# Shaping a Nanobody Interface on a Phage Morphogenesis Protein

The target is a putative phage morphogenesis protein of the HK97-gp10 family, from Holdemanella; the stretch used here may be a single domain of it. The binder is a nanobody, a small antibody domain that grips its target mainly through three loops, CDR1, CDR2 and CDR3. Every structure and every outcome below was computed, not measured, so whether any of these designs really binds is unknown. Residues are numbered sequentially along each chain as shown.

Target sequence: MRVQIEGLAEMKKALTKKKVAVEKVASAVAKAGEKAEQTAKNLVPKDSGDLRDSIQHRFASGGKTIFIEALAKNKKGVEYAQYVEFGTKKHGDAQPFMRPAQSLGKKVLIEECKKLVETK

Starting binder sequence: QVQLVESGGGSVQAGGSLRLSCAASGSIFDIIAMGWYRQAPGKQRELVAAIFMGDYTNYADFVKGRFTISRDNAKNTVYLQMNSLKPEDTAVYYCKALVPLSLSTSDDYDYWGQGTQVTVSS

Co-folded model of the target and the binder:
């Protein structure tokens, strides 16, 4: 399962208007990703260390795009994070960890970008 | 600092209903998750229900649709509606909140309420 940390599009107009340096924007994206990854690891069910250990963030688009991924596979080689996240009748109730982490990552990204706009 | 105040506990007969409330106050950037745990005498504390940022929920298997967690974002308050109560539900119910210390740190903190007693008599 993979989710993108959003919020940069909402801030792009203000960042451009204030001429915020690209490397400062990339730093804000990195902070959001780090916080979201840690949050997903804190929320994931602890009875599967493999799922927790597979949680990582990944940069794209020159550091302006970030994904949170959970890549653990079951005995059949199938990624199973989505079954934990959404639940199924056979796998039990939803145990959200990725989507709450994505939501917090968005808030962090927006707050870090606001700081950059306010200081410039 | 975050403070959690539970209310709504008490005594009911089996089959009855209670509604627990937990209000969070203090310097709060945001709340990642809020939920309810319970502990009966001689037993380990166990998850009952949690609600997460984005309004996603998790229920323990023993709930089996009898309890509903909800929140009021404007009041930083979570509720547990408990229906069809059984004597086995007798416990101290604790509110828990997972709160980021700041948006710039890697550490989140768990905050706990003092607990509220729920007693279900047959």
């Amino acid at each position: 399962m993979r989710v993108q940390i959003e919020g940069l599009a909402e801030m792009k107009k203000a960042l451009t208007k204030k001429k915020v340096a690209v490397e400062k924007v990339a730093s804000a994206v990195a902070k959001a990703g780090e916080k979201a990854e840690q949050t997903a690891k804190n929320l994931v069910p602890k009875d599967s260390g493999d799922l927790r250990d597979s949680i990582q963030h990944r940069f794209a688009s020159g550091g302006k795009t970030i994904f949170i991924e959970a890549l653990a596979k079951n005995k059949k080689g199938v990624e199973y994070a989505q079954y934990v996240e959404f639940g199924t009748k056979k796998h039990g109730d939803a145990q959200p960890f990725m989507r709450p982490a994505q939501s917090l990552g968005k808030k962090v990204l927006i707050e870090e970008c606001k700081k950059l706009v306010e200081t410039k | 600092q975050v403070q959690l105040v539970e209310s709504g506990g008490g005594s009911v007969q089996a089959g009855g209903s209670l509604r627990l409330s937990c209000a969070a106050s203090g310097s709060i950037f945001d709340i990642i998750a809020m939920g309810w745990y319970r502990q009966a005498p001689g037993k380990q504390r166990e998850l009952v229900a949690a609600i997460f940022m984005g309004d996603y929920t998790n229920y323990a298997d023993f709930v089996k649709g009898r309890f509903t967690i909800s929140r009021d974002n404007a009041k930083n308050t979570v509720y547990l509606q408990m229906n069809s109560l059984k004597p086995e539900d007798t416990a101290v119910y604790y509110c828990k909140a997972l709160v980021p210390l700041s948006l710039s740190t890697s550490d989140d903190y768990d905050y706990w309420g003092q607990g509220t007693q729920v007693t279900v008599s047959s």

The site on the target is built mostly from helices. Its middle is largely greasy, with L43, P100, L104 and V108. Charged residues surround this patch: the lysines K31, K35, K107 and K115, and the acids E111 and E112. To one side lies a loop containing D93, A94 and P96.

In the starting model, the binder's CDR1 placed I32 against T39, L43 and L104, while D30 formed a salt bridge with K107. CDR2 set F52 and Y56 around P96 and P100, with M53 beside them. CDR3 contributed D108, which paired with K35. Each trial below altered the best design so far, and an edit was carried forward only if the altered design was predicted to bind better.

## 1. M53I

M53, in CDR2, lay against the target's P100, S103, L104 and K107. The edit exchanged its long, flexible side chain for a shorter, branched one, also greasy.

It seems that the M53I variant would bind the target more strongly than the starting design, so it became the best design so far. I53 was modeled against the same four target residues. A likely reason is that isoleucine, being less flexible than methionine, gives up less freedom when it is held in place.

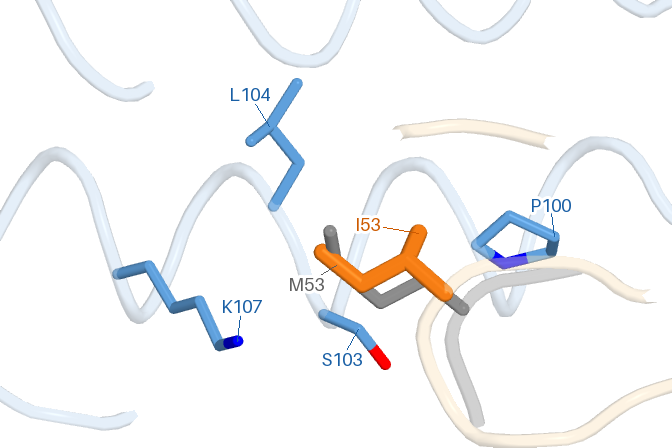
Close-up of M53I with target residues P100, S103, L104 and K107; the old side chain is gray, the new one orange and the target's residues blue. These views use one predicted model apiece and draw its polar contacts as dashes; the discussion ignores those that don't recur across predictions.

## 2. F52E

F52, also in CDR2, sat against the target's L43, P96 and P100. The edit put a negatively charged glutamate in place of its aromatic ring.

When F52E was introduced, the complex with the target was predicted to be far weaker, and the edit was dropped. The model found no placement it could trust, so there are no new contacts to interpret. The probable cause is that a charged group is costly to bury against leucine and proline.

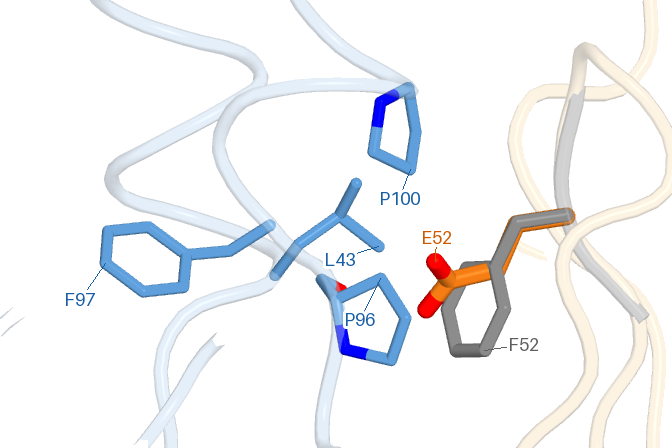
Close-up of F52E with target residues L43, P96, F97 and P100.

## 3. F52E, T57S and N58G

This trial combined F52E with two neighboring CDR2 edits. F52 still lay against L43, P96 and P100. T57 made only marginal contact with D93, A94 and P96. N58 hydrogen-bonded to D93 and to the backbone of A94.

Where the three edits were made together, the binder's predicted affinity fell sharply, and the best design so far stayed as it was. The binder was modeled in a different pose, with E52 against the target's V22, V25 and A26, and S57 and G58 only grazing V22. Glutamate is again a poor match for greasy neighbors, which may have contributed, but the trial cannot divide the loss among its edits.

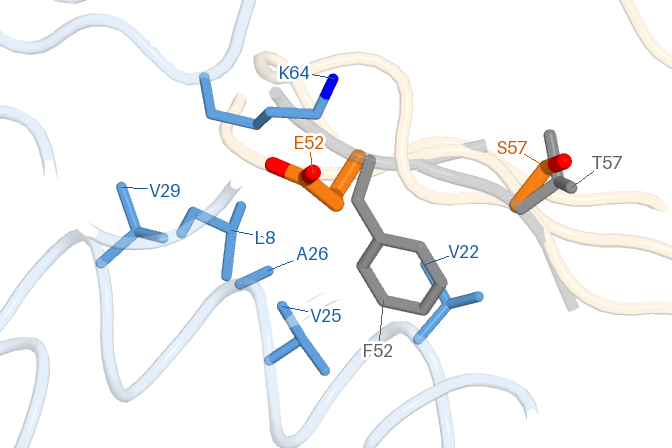
Close-up of F52E and T57S, with the old binder laid onto the new pose, and target residues L8, V22, V25, A26, V29 and K64.

## 4. F29N and Y56V

F29, in CDR1, rested on the target's K107 and E111. Y56, in CDR2, lay against P96, R99 and P100. The edits replaced the first ring with a small polar side chain and the second with a small greasy one.

As computed, the pair was a loss for binding, and neither edit was kept. N29 had no steady contact with the target, and V56 kept P96 and R99 but not P100. Nearby, the backbone hydrogen bond to D93 passed from Y59 to D61, whose own negative charge now sat close to that aspartate. Losing two aromatic surfaces at once is a plausible reason, though their shares cannot be separated.

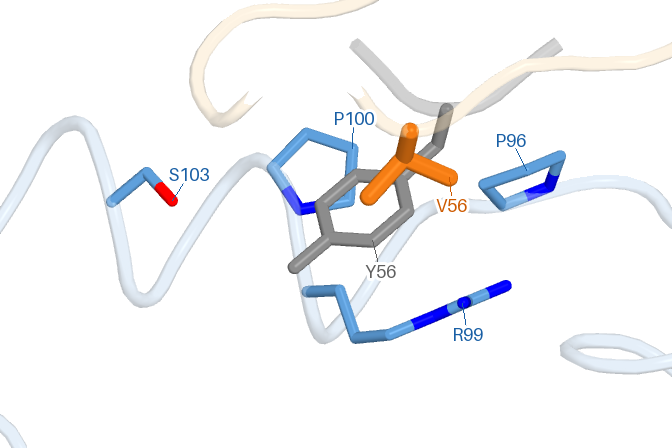
Close-up of Y56V with target residues P96, R99, P100 and S103.

## 5. F29W, N58A and L103Y

F29 again began on K107 and E111, and N58 on its hydrogen bonds to D93 and the backbone of A94. L103, in CDR3, touched V108. The edits enlarged the ring at 29, removed the polar group at 58 and introduced a ring with a hydroxyl at 103.

For the variant carrying F29W, N58A and L103Y, predicted target affinity was higher than that of the best design so far, and all three edits were carried forward. W29 reached L104, K107, V108 and E111, while Y103 lay against E111 and E112. A58 made only slight contact with A94 and P96, and the backbone hydrogen bond from Y59 to D93 was lost. The broader aromatic surface probably outweighed the lost polar contacts, but the three edits were never tested separately.

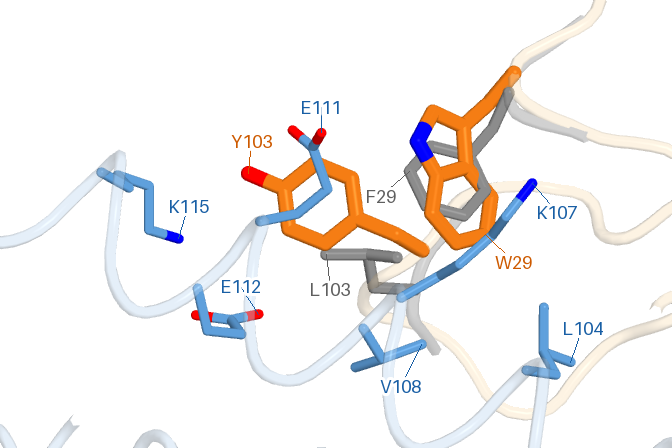
Close-up of F29W and L103Y with target residues L104, K107, V108, E111, E112 and K115.

## 6. D30G, F52E and S102Q

D30, in CDR1, held its salt bridge with the target's K107. F52 occupied its usual place against L43, P96 and P100, and S102, in CDR3, just met K35. The edits removed the charge at 30, added one at 52 and lengthened the polar side chain at 102.

It seems that this triple variant would bind the target much less strongly than the best design so far, which was retained. No dependable placement emerged. F52E had already done large predicted harm alone, so it may account for much of the loss; what D30G and S102Q added is unknown.

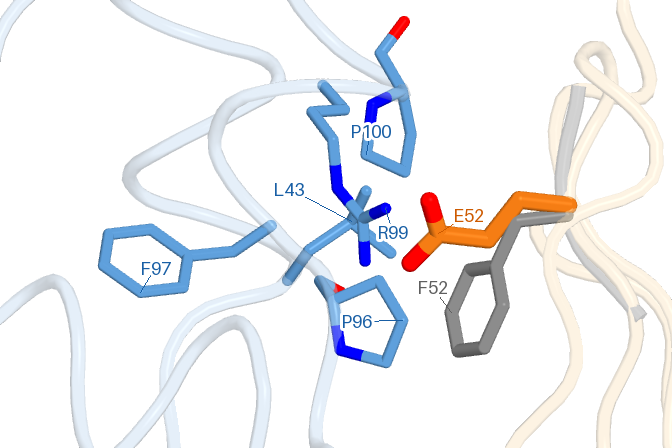
Close-up of F52E, with the variant laid onto the earlier design's pose, and target residues L43, P96, F97, R99 and P100.

## 7. Y103G, S104N and D108N

All three positions are in CDR3. Y103 lay against E111 and E112, S104 lightly met E112, and D108 paired with K35 by a salt bridge and with N42 by a hydrogen bond.

When these edits were introduced, the complex was predicted to be weaker, and the best design so far was unchanged. G103 had no steady contact. N104 gained contact with V108 and a hydrogen bond to E112, while N108 hydrogen-bonded to K35, T39 and N42. Those gains evidently did not compensate. Losing the tyrosine's side chain and the aspartate's charge are both reasonable suspects.

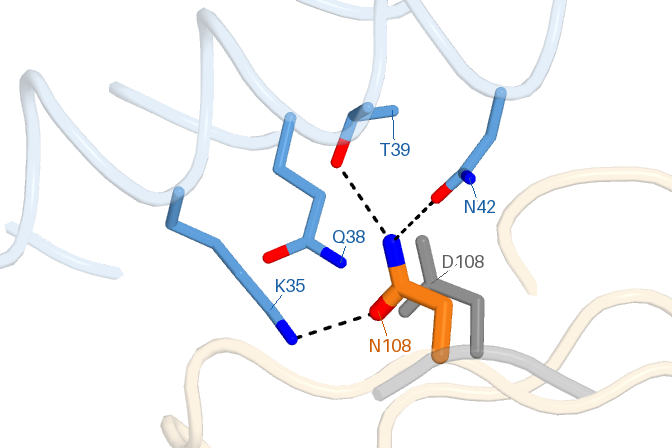
Close-up of D108N with target residues K35, Q38, T39 and N42.

## 8. W29Q, Y103M and T105D

W29 covered L104, K107, V108 and E111, and Y103 sat on E111 and E112. T105, in CDR3, made a backbone hydrogen bond to K35. The edits took away both aromatic rings and placed an acid at 105.

Where these edits were made, the binder's predicted affinity slipped, and none was kept. Q29 only skimmed E111. M103 turned to L104, K107 and V108, and D105 kept the backbone bond to K35. D30 gained contact with K107 beyond its charge pairing, but I32 lost T39 and L98 lost L43. The reduced aromatic surface is a likely contributor, although the edits were not isolated.

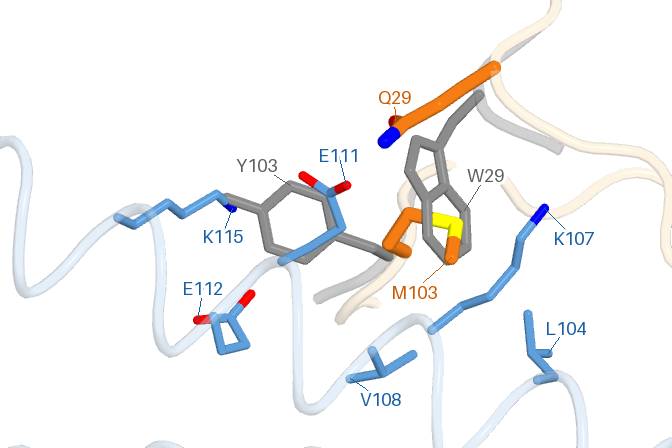
Close-up of W29Q and Y103M with target residues L104, K107, V108, E111, E112 and K115.

## 9. Y56F

Y56 rested on P96, R99 and P100. This edit removed only its hydroxyl group and kept the ring.

On the computed evidence, Y56F was a loss for binding, and tyrosine stayed. F56 was modeled against the same three target residues, so the contacts do not explain the result. The missing hydroxyl is the only chemical difference, which suggests that its polarity matters here.

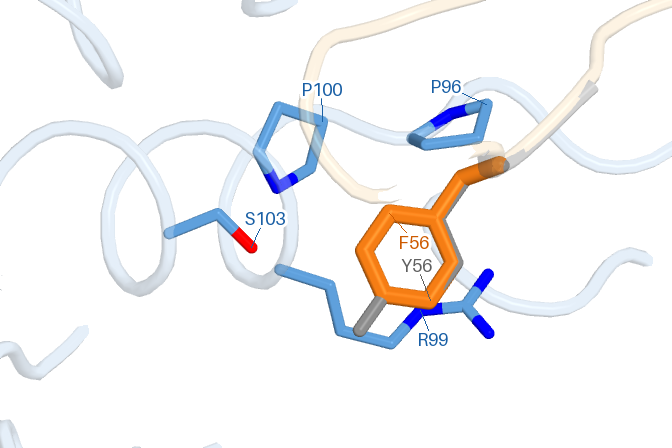
Close-up of Y56F with target residues P96, R99, P100 and S103.

## 10. I32Q

I32, in CDR1, lay against T39, L43 and L104. The edit substituted a polar side chain for its greasy one.

For variant I32Q, predicted target affinity was far lower than that of the best design so far, and isoleucine was kept. The binder could not be placed with confidence. An amide that gives up water to sit beside two leucines, with little to repay it, would be expected to cost binding.

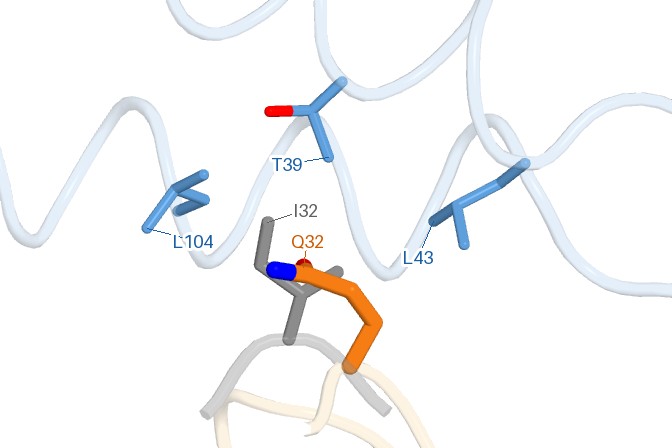
Close-up of I32Q with target residues T39, L43 and L104.

## 11. Y56E and L98Y

Y56 held its place against P96, R99 and P100, and L98, in CDR3, touched L43. The edits swapped a ring for an acid at 56 and a smaller greasy side chain for a ring at 98.

It seems that this double variant would bind the target much less strongly than the best design so far, which stood. No reliable arrangement was found. Glutamate might have attracted R99, but it lacks the tyrosine's aromatic surface. How much of the loss came from L98Y is unclear.

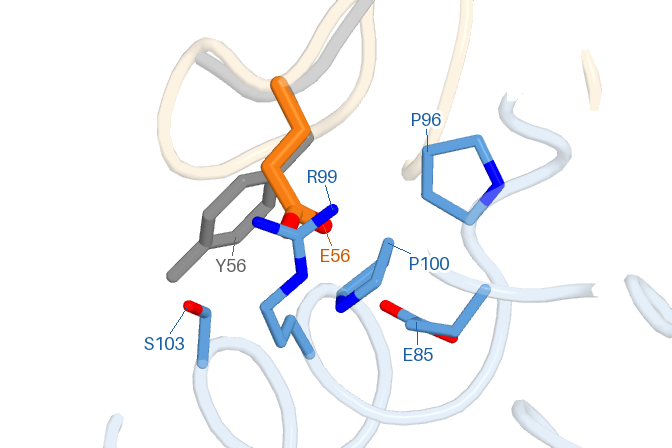
Close-up of Y56E, with the variant laid onto the earlier design's pose, and target residues E85, P96, R99, P100 and S103.

## 12. Y56W

The same tyrosine, against P96, R99 and P100, was next exchanged for tryptophan, which is aromatic but larger.

When Y56W was introduced, the complex was predicted to be far weaker, and the edit was not kept. The model offered no trustworthy pose. The larger ring system may simply be too big for this place.

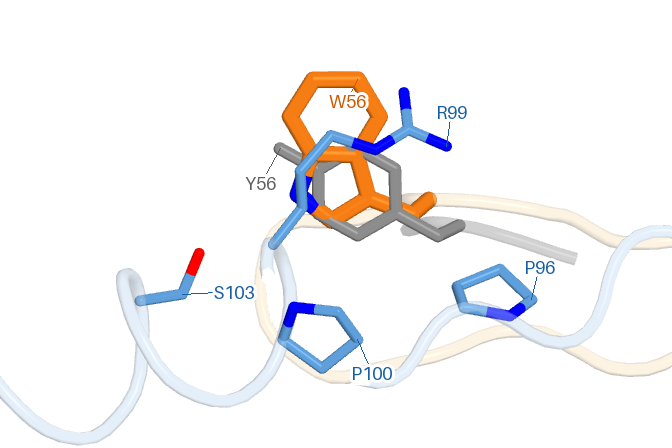
Close-up of Y56W with target residues P96, R99, P100 and S103.

## 13. I32Q, L98A and S106K

I32 touched T39, L43 and L104, and L98 touched L43. S106, in CDR3, made slight contact with K35 and Q38. The edits made position 32 polar, trimmed 98 and placed a positive charge at 106.

Where the three were combined, the binder's predicted affinity dropped steeply, and the best design so far remained. Again no pose could be relied on. I32Q had been just as damaging in kind by itself; a lysine at 106, near the target's K35, could have added repulsion, but that was not tested alone.

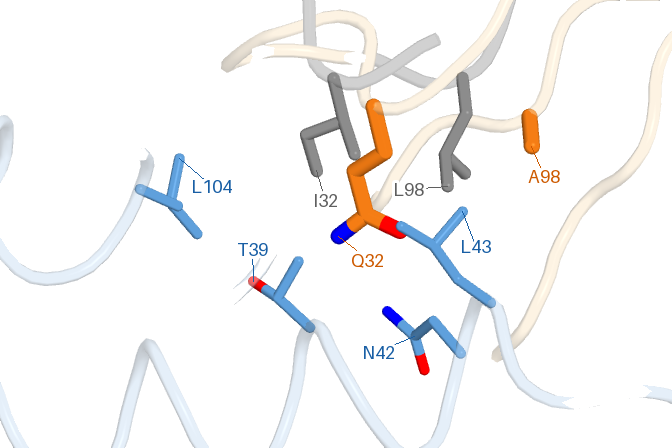
Close-up of I32Q and L98A with target residues T39, N42, L43 and L104.

## 14. G54S and Y103G

G54, in CDR2, brushed S103 of the target, while Y103 lay against E111 and E112. The edits added a small polar side chain at 54 and removed the whole side chain at 103.

As computed, the pair was a large loss for binding, and neither edit was adopted. The model reached no settled placement. Removing the tyrosine's contact surface probably hurt, but the part played by G54S cannot be told.

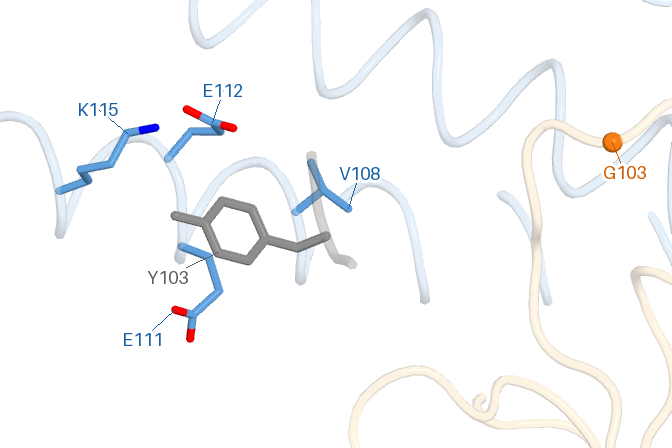
Close-up of Y103G, with the variant laid onto the earlier design's pose, and target residues V108, E111, E112 and K115.

## 15. I32W

I32 still sat against T39, L43 and L104. This edit kept the position greasy but made the side chain much larger.

For variant I32W, predicted target affinity was far lower than that of the best design so far, so isoleucine stayed. No confident model of the contacts resulted. Tryptophan's bulk is the likeliest problem.

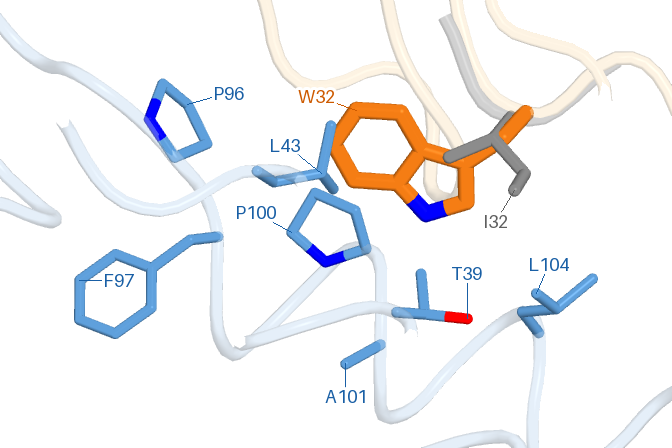
Close-up of I32W, with the variant laid onto the earlier design's pose, and target residues T39, L43, P96, F97, P100, A101 and L104.

## 16. I32W, F52I and T57I

Here I32W was joined by two CDR2 edits: F52I, at the ring lying on L43, P96 and P100, and T57I, at a threonine that scarcely met A94 and P96.

It seems that this triple variant would bind the target much less strongly than the best design so far, which was left unchanged. The predicted pose was too uncertain to read. I32W alone had brought a similarly large loss, so the trial says little about F52I or T57I.

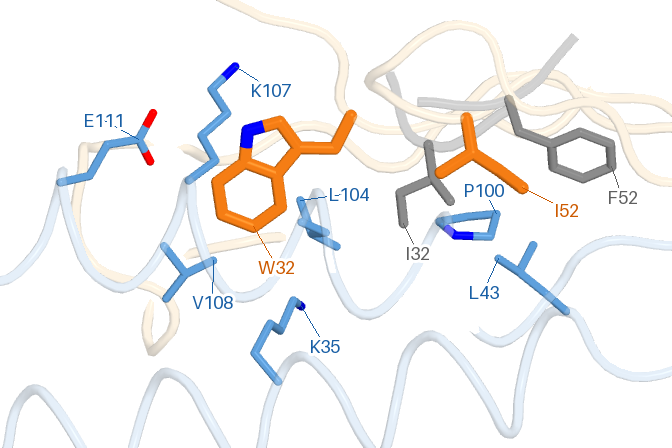
Close-up of I32W and F52I with target residues K35, L43, P100, L104, K107, V108 and E111.

## 17. F52L

F52, on L43, P96 and P100, was now changed alone to leucine, which is greasy but not aromatic.

When F52L was introduced, the complex was predicted to be far weaker, and phenylalanine was retained. L52 touched the same three target residues. Around it, however, W29 lost K107, I32 lost T39 and I53 lost S103, while A58 and the backbone of Y59 gained contacts with Q95. The ring's flat, broad surface may be what leucine could not replace.

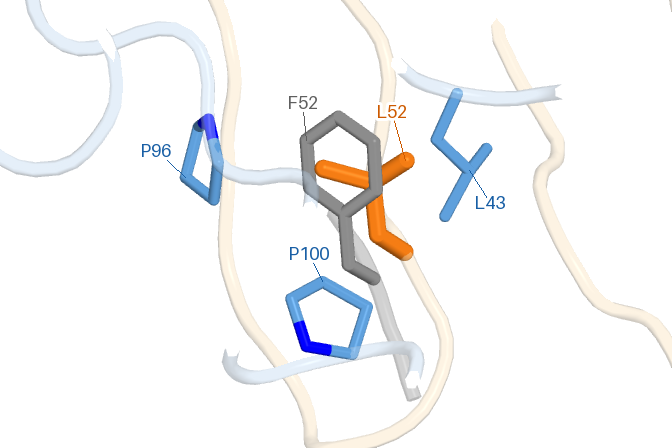
Close-up of F52L with target residues L43, P96 and P100.

## 18. S106G and D107P

These neighbors are in CDR3. S106 made slight contact with K35 and Q38, and D107 with K35. The edits removed one side chain altogether and replaced an acid with proline.

Where S106G and D107P were made, the binder's predicted affinity climbed, and both edits were carried forward. The backbone of G106 formed hydrogen bonds to K35 and Q38, P107 lightly met the same two residues, and D108 added a hydrogen bond to Q38. W29 lost E111, and T105 lost its backbone bond to K35. Glycine's flexibility and proline's stiffness may together have favored a better loop shape, but the edits were not separated.

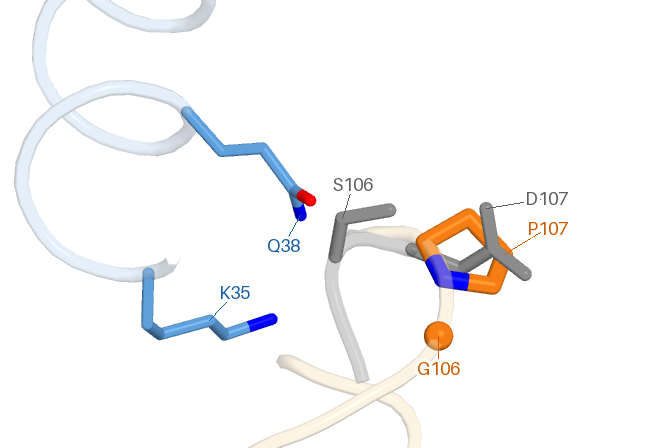
Close-up of S106G and D107P with target residues K35 and Q38.

## The final design

The last variant was the overall best, with predicted binding far stronger than that of the starting design. It carries M53I, F29W, N58A, L103Y, S106G and D107P.

Final binder sequence: QVQLVESGGGSVQAGGSLRLSCAASGSIWDIIAMGWYRQAPGKQRELVAAIFIGDYTAYADFVKGRFTISRDNAKNTVYLQMNSLKPEDTAVYYCKALVPLSYSTGPDYDYWGQGTQVTVSS

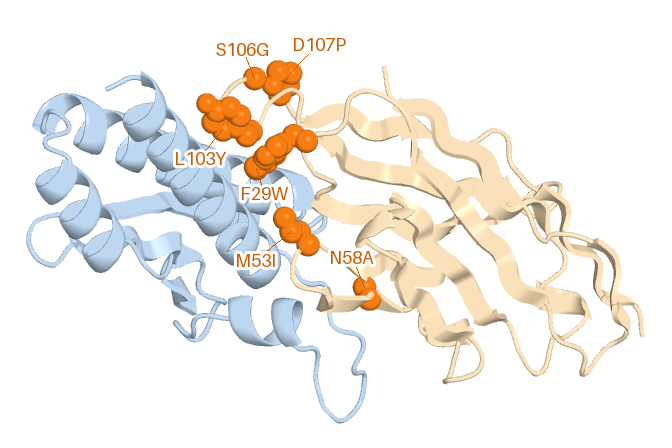
The whole final complex, with the target in pale blue, the binder in pale orange and the side chains that differ from the start as orange spheres.

## What this target wants from a binder

The predictions favor a greasy, closely fitted center. Position 52 needs phenylalanine, against L43, P96 and P100: glutamate and leucine each brought a large predicted loss alone. Position 32 needs a mid-sized greasy side chain such as isoleucine, since glutamine and tryptophan both failed there in the models. Position 53 favored isoleucine over methionine.

Position 56 is exacting. Tyrosine was favored over phenylalanine and, by a wider margin, over tryptophan; valine and glutamate also lost, but in company with other edits.

At the helical edge, the predictions favor tryptophan at 29 and tyrosine at 103, near K107, E111 and E112. That advice is less certain, because these gains arrived together with N58A and the later replacements were also tested in groups.

Charge belongs at the rim. D30 faces K107 and D108 faces K35, and keeping both acids is sensible, though neither was tested alone. Glycine at 106 and proline at 107 were favored as a pair. What to avoid is clearest at the center: charge at 52, a polar amide or excess bulk at 32, and a larger ring at 56. D61, left close to the like-charged D93, remains an unresolved weakness in the final model.